Sequential side-chain changes in a two-helix minibinder against a LysR-family helix-turn-helix protein

Target, a regulatory helix-turn-helix protein of the LysR family from Thermoactinomycetaceae (possibly one domain of it): MEIYQLRYFLTIVKCKNFTKAAKQLHITQPALSKQMKCLEEEMRQKLLLRTRKGVQLTPEGKLLKKHAETILMEVEKVNQYIKKESV
Starting minibinder, 68 residues: SEEEEEEIRELERRLRDHAALMPAARARIAEAMRERDSEAEIRFLRRLFAAFLRSYRRVRRRLEEVEA

Folding the sequences together gives this model.
Amino acid sequence: MEIYQLRYFLTIVKCKNFTKAAKQLHITQPALSKQMKCLEEEMRQKLLLRTRKGVQLTPEGKLLKKHAETILMEVEKVNQYIKKESV
Amino acid sequence: SEEEEEEIRELERRLRDHAALMPAARARIAEAMRERDSEAEIRFLRRLFAAFLRSYRRVRRRLEEVEA
């Protein structure tokens, strides 16, 4: 599982729409959908449901949203530290 | 070659990402255990950590191959 897959996931959650999220990420909707399928296969869990009302989170999807936000914030702190020392 | 050097830089970047991801996920597990979160939540976090670890190992193996 890669950082960009977590960011893609969170962007879908924010936009509540695959097509809107793909446009914001500057990728195709099929490419975004493929990456989310890969993410779900790696977790062995469904995370996203496409319904008539749009994109919904499964219980596991809600857990990923909760923890991914914190994890990415911690990673960003580390990356900012490394960037300051490299520059 | 330039292509090999770019691949090495990308693989090293991914290793650094996982070096930060795995401790962050482990910290979420430790917090969930301290807060007595549900068994389902702790199990989910362990799956997440395992997914990061698998990707880290794949990237490390690939880097070793390219540098050999």

LysR-family regulators typically bind DNA through a helix-turn-helix domain. The site on the target combined a greasy surface (Met1, Ile3, Leu6, Met43, Leu63, Leu64, Ile71, Val75, Val78 and Ile82) with charged residues around it, notably the acids Glu2 and Glu42 and the bases Arg44 and Lys66. The starting binder covered it with two helices. On helix 1, Ala20, Leu21 and Ala24 faced the Ile3, Ile71 and Val75 region, while Arg14 paired with Glu2. On helix 2, Phe44, Leu48 and Phe52 met the hydrophobic residues, Glu41 paired with Lys66, and Arg58 with Glu42. All structures and binding effects described here were computed, and none has been confirmed by experiment. Each variant was compared with the current lead, the best design up to that point.

The first variant was Glu6Arg/Ala20Leu, both on helix 1. Glu6 had no steady contact with the target, whereas Ala20 rested against the target's Val75 and Val78. Basically, Glu6Arg/Ala20Leu pushed predicted binding upward, and the variant became the current lead. Arg6 still touched nothing steadily, and Leu20 met the same two valines. The larger hydrophobic side chain probably covered them more fully, although the two changes were not separated.

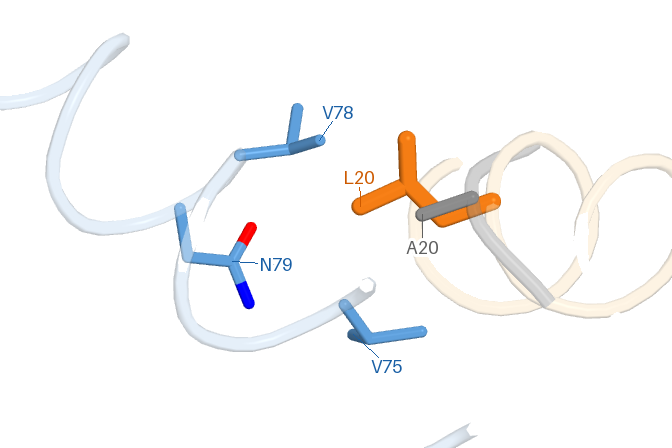
Close-up of Ala20Leu, with the old side chain in gray, the new one in orange and target residues Val75, Val78 and Asn79 in blue. These views use one predicted model apiece and draw its polar contacts as dashes; the text goes by what most predictions agree on, which may be fewer bonds.

Ala51Val/Arg54Ala altered helix 2. In the current lead, Ala51 touched the target's Met1, and Arg54 formed a salt bridge with Glu42 and a hydrogen bond to its backbone, while lying close to the like-charged Arg44. Under Ala51Val/Arg54Ala, the modelled affinity of this binder moved upward, and the variant was carried forward. Val51 reached both Met1 and Glu42. Ala54 made no steady contact, but the binder's Arg47 now hydrogen-bonded to the Glu42 backbone. This replacement contact may have offset the loss of Arg54; the share owed to each change is unknown.

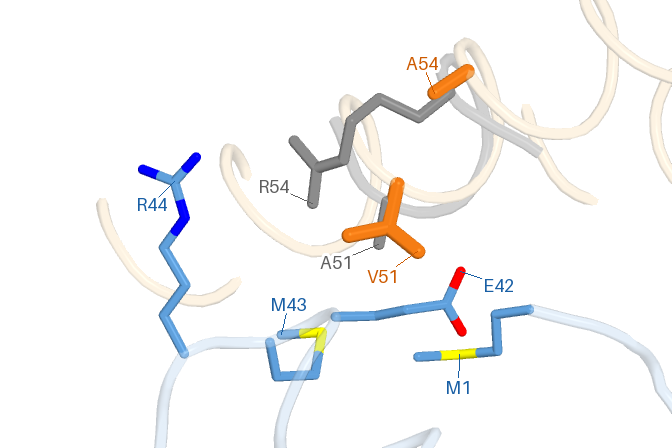
Close-up of Ala51Val and Arg54Ala, with target residues Met1, Glu42, Met43 and Arg44 drawn.

Arg28Tyr/Leu48Phe placed an aromatic residue on each helix. Arg28 had lain along the target's Thr70 and Ile71, and Leu48 against Met1, Met43 and Leu64. For variant Arg28Tyr/Leu48Phe, the prediction was a large loss of affinity, so the current lead stayed in place. Tyr28 kept its neighbors and added packing and a hydrogen bond with His67; Phe48 additionally reached Leu6 and Ile71. The new contacts do not explain the result, though the bulkier Phe48 may have fitted less comfortably.

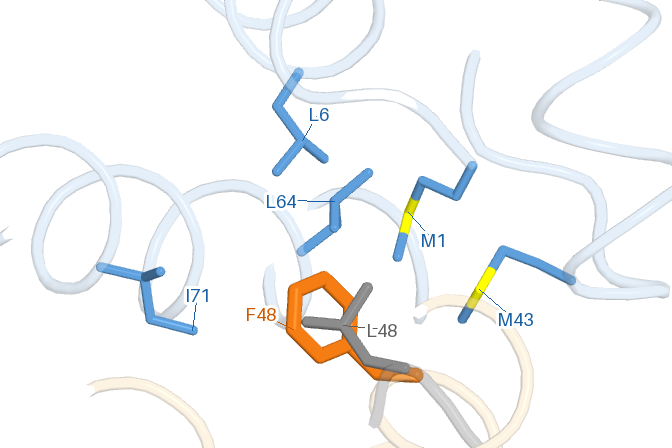
Close-up of Leu48Phe, with target residues Met1, Leu6, Met43, Leu64 and Ile71 drawn.

Arg14Tyr/Glu41Asn replaced two charged residues. Arg14, on helix 1, had a salt bridge with the target's Glu2. Glu41, on helix 2, had one with Lys66, plus a hydrogen bond to His67 and packing on Leu63. Basically, Arg14Tyr/Glu41Asn pushed predicted binding downward, and the variant was set aside. Tyr14 packed on Glu2 and hydrogen-bonded to the Met1 backbone, while Asn41 retained Leu63 and His67 but not Lys66. Losing both charge pairs is a plausible cause.

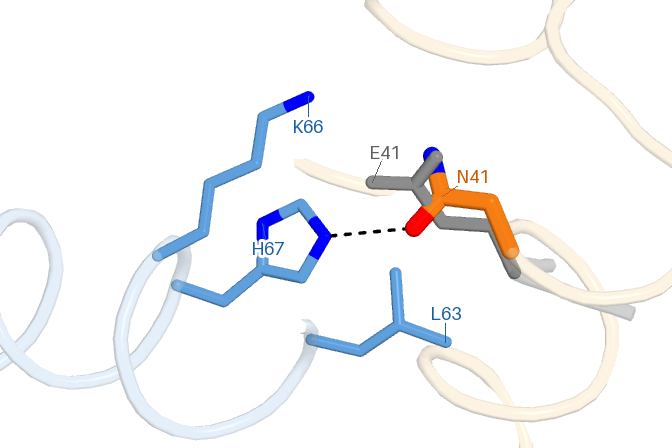
Close-up of Glu41Asn, with target residues Leu63, Lys66 and His67 drawn.

Leu21Met/Glu41Val/Val51Pro combined a change on helix 1 with two on helix 2. Leu21 had packed on the target's Ile3, Glu41 had its contacts with Leu63, Lys66 and His67, and Val51 touched Met1 and Glu42. Under Leu21Met/Glu41Val/Val51Pro, the modelled affinity of this binder moved sharply downward, and the current lead was retained. The model could not settle on a reliable bound arrangement, so no new contacts can be described. Proline within a helix is a likely contributor because it tends to disrupt helical structure.

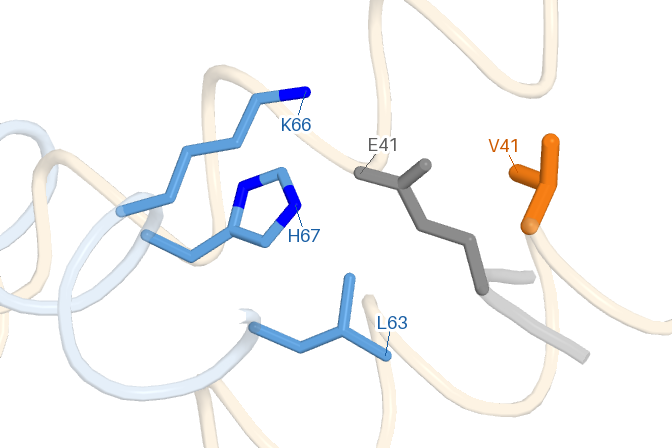
Close-up of Glu41Val, with the variant laid onto the earlier design's pose and target residues Leu63, Lys66 and His67 drawn.

Asp17Asn/His18Leu removed polar character from neighboring positions on helix 1. Asp17 had packed on the target's Ile3, and His18 had hydrogen-bonded to the Met1 backbone. For variant Asp17Asn/His18Leu, predicted affinity was at parity, and the current lead was not replaced. Asn17 kept Ile3, while Leu18 only grazed Met1. Elsewhere, Arg14 gained packing on Glu2 and Val51 on Met43, which may have compensated for the lost hydrogen bond.

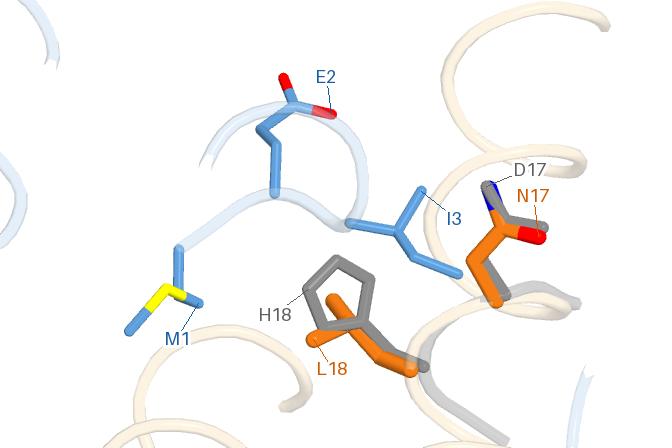
Close-up of Asp17Asn and His18Leu, with target residues Met1, Glu2 and Ile3 drawn.

Leu21Met/Val51Ile exchanged hydrophobic residues for others. Leu21 had packed on the target's Ile3, and Val51 on Met1 and Glu42. Basically, Leu21Met/Val51Ile pushed predicted binding downward, leaving the current lead unchanged. Met21 touched Ile71 as well as Ile3, and Ile51 added Met43. The hydrogen bond from Arg47 moved from the Glu42 backbone to that of Met43. The broader contacts give no clear reason for the loss.

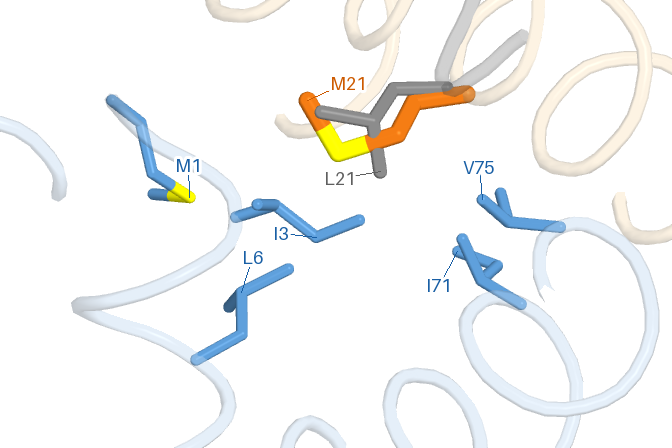
Close-up of Leu21Met, with target residues Met1, Ile3, Leu6, Ile71 and Val75 drawn.

Leu48Val/Val51Leu shortened one hydrophobic side chain on helix 2 and lengthened another. Leu48 had touched the target's Met1, Met43 and Leu64, and Val51 had touched Met1 and Glu42. Under Leu48Val/Val51Leu, the modelled affinity of this binder fell by a large margin, and the variant was not carried forward. Val48 lost Leu64, whereas Leu51 gained Met43 and a backbone-to-backbone hydrogen bond with Met1. The smaller side chain at position 48 may have left the pocket near Leu64 underfilled.

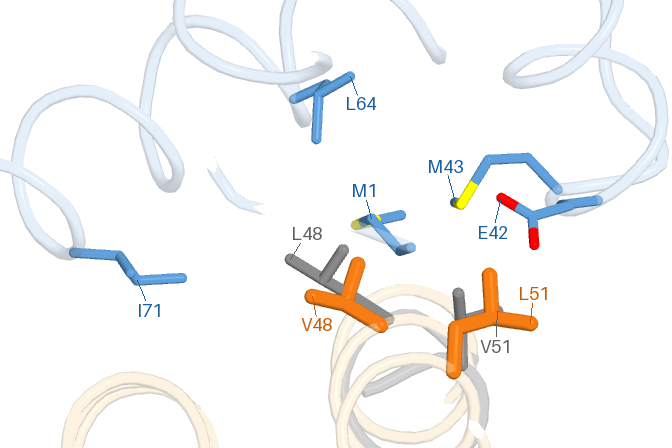
Close-up of Leu48Val and Val51Leu, with target residues Met1, Glu42, Met43, Leu64 and Ile71 drawn.

His18Lys/Leu48Ile changed one residue on each helix. His18 had hydrogen-bonded to the target's Met1 backbone, and Leu48 had packed on Met1, Met43 and Leu64. For variant His18Lys/Leu48Ile, the prediction was a loss of affinity, and the current lead remained. Lys18 kept the hydrogen bond and gained a salt bridge with Glu2, but Ile48 held only Met43. Arg47 and Ser55 also lost their hydrogen bonds to the target's backbone. The branched isoleucine probably fitted this patch less well than leucine.

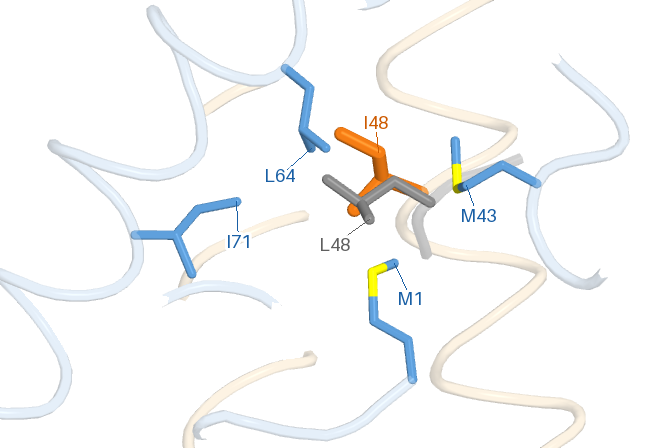
Close-up of Leu48Ile, with target residues Met1, Met43, Leu64 and Ile71 drawn.

Arg47Asn/Val51Pro altered the middle of helix 2. Arg47 had hydrogen-bonded to the target's Glu42 backbone and packed on Met43 and Arg44, despite sharing a positive charge with the latter. Val51 had touched Met1 and Glu42. Basically, Arg47Asn/Val51Pro pushed predicted binding far downward, and the variant was dropped. No dependable complex was modelled, so the new side chains cannot be assigned contacts. Helix disruption by proline is again a reasonable suspicion.

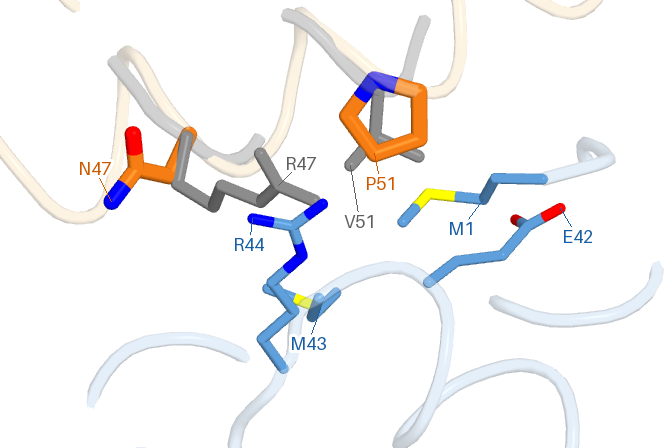
Close-up of Val51Pro and Arg47Asn, with target residues Met1, Glu42, Met43 and Arg44 drawn.

Arg16Tyr/Met33Val/Ser55Thr changed two positions on helix 1 and one on helix 2. Neither Arg16 nor Met33 had a steady contact with the target, while Ser55 hydrogen-bonded to the Met1 backbone. Under Arg16Tyr/Met33Val/Ser55Thr, the modelled affinity of this binder moved upward, and the variant became the current lead. Tyr16 packed on Ile82 and hydrogen-bonded to Asn79. Val33 remained without contact, and Thr55 kept the bond to Met1. The new tyrosine contacts are the most visible candidate for the gain, but the changes were not tested apart.

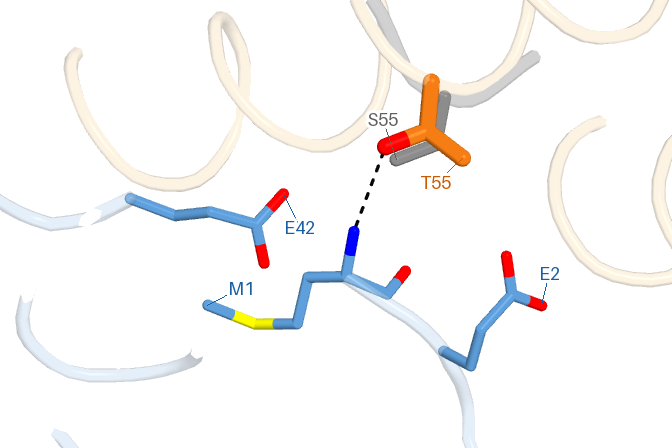
Close-up of Ser55Thr, with target residues Met1, Glu2 and Glu42 drawn.

Arg28Met/Leu48Ile affected both helices. Arg28 had packed on the target's Thr70 and Ile71, and Leu48 on Met1, Met43 and Leu64. For variant Arg28Met/Leu48Ile, the prediction was a large loss of affinity, and the current lead was kept. Met28 touched the same residues as before. Ile48 lost Met1 and gained His67, and Tyr16 no longer hydrogen-bonded to Asn79. A poorer fit of isoleucine at position 48 could have contributed.

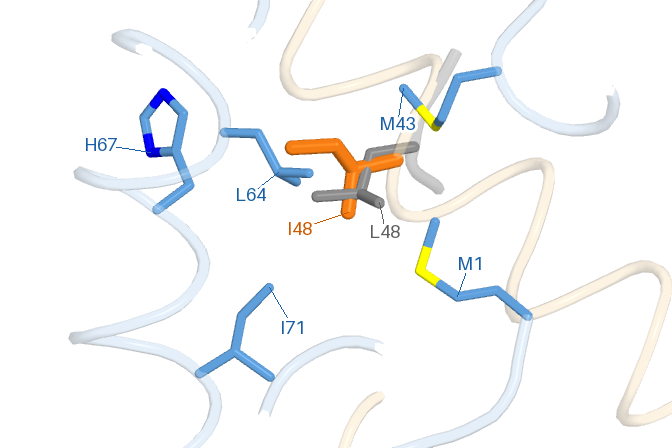
Close-up of Leu48Ile, with target residues Met1, Met43, Leu64, His67 and Ile71 drawn.

Tyr16Ile/Leu21Asp/Ala40Val made two changes on helix 1 and one on helix 2. Tyr16 had contacted the target's Asn79 and Ile82, Leu21 had packed on Ile3, and Ala40 had only brushed Leu63. Basically, Tyr16Ile/Leu21Asp/Ala40Val pushed predicted binding far downward, so the current lead did not change. The bound arrangement could not be modelled reliably. A negative charge at position 21, beside hydrophobic Ile3, is a likely problem.

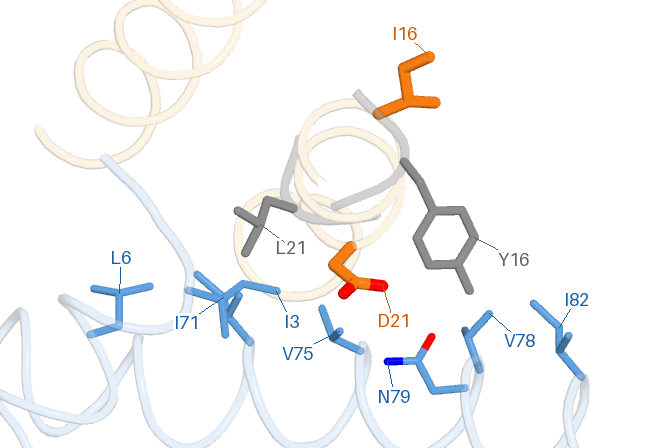
Close-up of Leu21Asp and Tyr16Ile, with the variant laid onto the earlier design's pose and target residues Ile3, Leu6, Ile71, Val75, Val78, Asn79 and Ile82 drawn.

Arg14Gln/Leu21Gln/Glu41Asp again combined both helices. Arg14 had packed on and paired with the target's Glu2, Leu21 had met Ile3, and Glu41 had engaged Leu63, Lys66 and His67. Under Arg14Gln/Leu21Gln/Glu41Asp, the modelled affinity of this binder dropped steeply, and the variant was not adopted. With no trustworthy placement, its contacts remain unknown. Putting a polar glutamine in place of Leu21 may have weakened the hydrophobic contact.

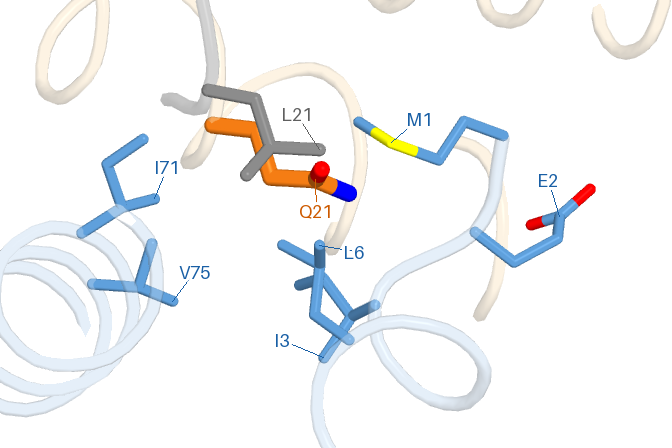
Close-up of Leu21Gln, with target residues Met1, Glu2, Ile3, Leu6, Ile71 and Val75 drawn.

Ala24Asp/Leu48Phe introduced a charge on helix 1 and an aromatic ring on helix 2. Ala24 had packed on the target's Ile71, and Leu48 on Met1, Met43 and Leu64. For variant Ala24Asp/Leu48Phe, the prediction was a large loss of affinity, and the current lead stood. Asp24 made no steady contact. Phe48 added Leu6 and Ile71, while Tyr16 lost its hydrogen bond to Asn79. A charged residue next to Ile71 is unfavorable in principle, but the effect of Phe48 cannot be separated from it.

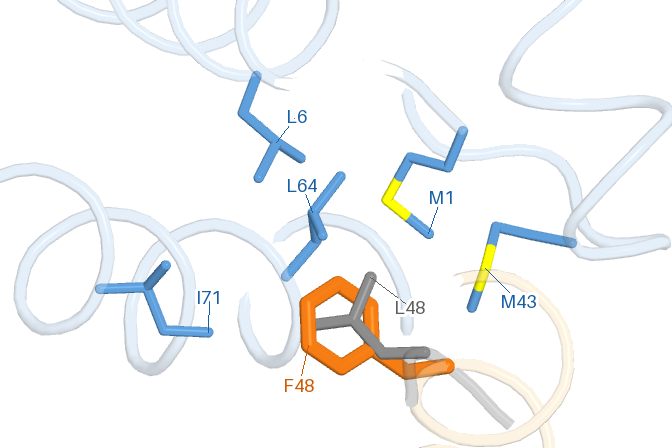
Close-up of Leu48Phe, with target residues Met1, Leu6, Met43, Leu64 and Ile71 drawn.

His18Leu/Ala25Val added hydrophobic character to helix 1. His18 had hydrogen-bonded to the target's Met1 backbone and packed on Glu2, while Ala25 had come only marginally near Ile71. Basically, His18Leu/Ala25Val pushed predicted binding downward, and the current lead was retained. Leu18 kept little more than a slight contact with Met1, and Val25 packed on Ile71. Loss of the histidine's polar contact may have outweighed the added hydrophobic one.

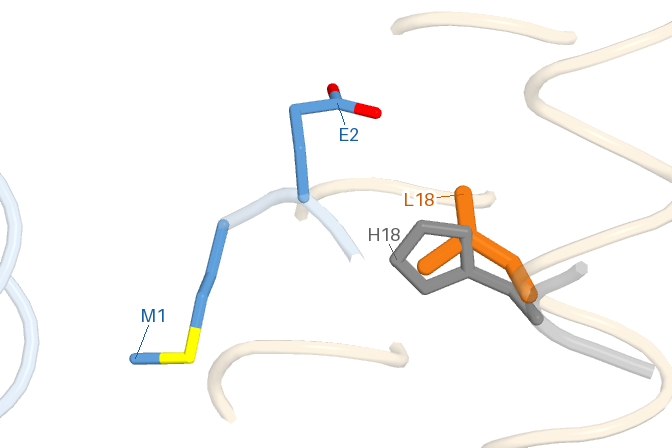
Close-up of His18Leu, with target residues Met1 and Glu2 drawn.

The overall best design was therefore the Arg16Tyr/Met33Val/Ser55Thr variant, which also carried Glu6Arg, Ala20Leu, Ala51Val and Arg54Ala. Its predicted binding was far better than that of the starting design: SEEEEREIRELERRLYDHALLMPAARARIAEAVRERDSEAEIRFLRRLFAVFLATYRRVRRRLEEVEA

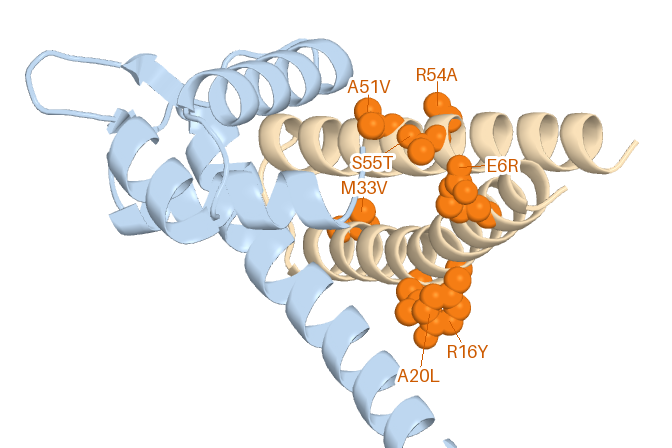
The whole final complex, with the target in pale blue, the binder in pale orange and the side chains that differ from the start as orange spheres.

Taken together, the predictions favor a binder that presents closely fitted hydrophobic side chains to this target and places charges at the edges. Position 48 called most consistently for leucine, against Met1, Met43 and Leu64: every variant with phenylalanine, valine or isoleucine there lost predicted affinity, although always alongside another change. Leucine also appeared best at position 21, facing Ile3, where methionine, aspartate and glutamine all occurred in losing combinations. Leu20 against Val75 and Val78, and Tyr16 near Asn79 and Ile82, arrived in improved variants and are reasonable choices, but neither was isolated.

At position 51, valine accompanied a gain, whereas isoleucine, leucine and proline accompanied losses; a modest side chain is favored, and proline within this helix is best avoided. Arg14 opposite Glu2 and Glu41 opposite Lys66 are worth keeping, since variants that changed both fared worse. Arg54 proved dispensable in the variant that also introduced Val51, where Arg47 contacted the Glu42 backbone. A small, uncharged residue at position 24 suits Ile71, though aspartate was tested only beside Phe48.

Other positions remain less certain. His18 could become leucine without a predicted cost in one combination but not in another, and Arg28 was changed only together with Leu48. Phe44, Leu45, Phe52 and Arg58 contacted the target in the final model but were never varied, so their importance rests on those contacts alone. More contacts did not reliably mean stronger predicted binding, and fit deserves as much attention as reach.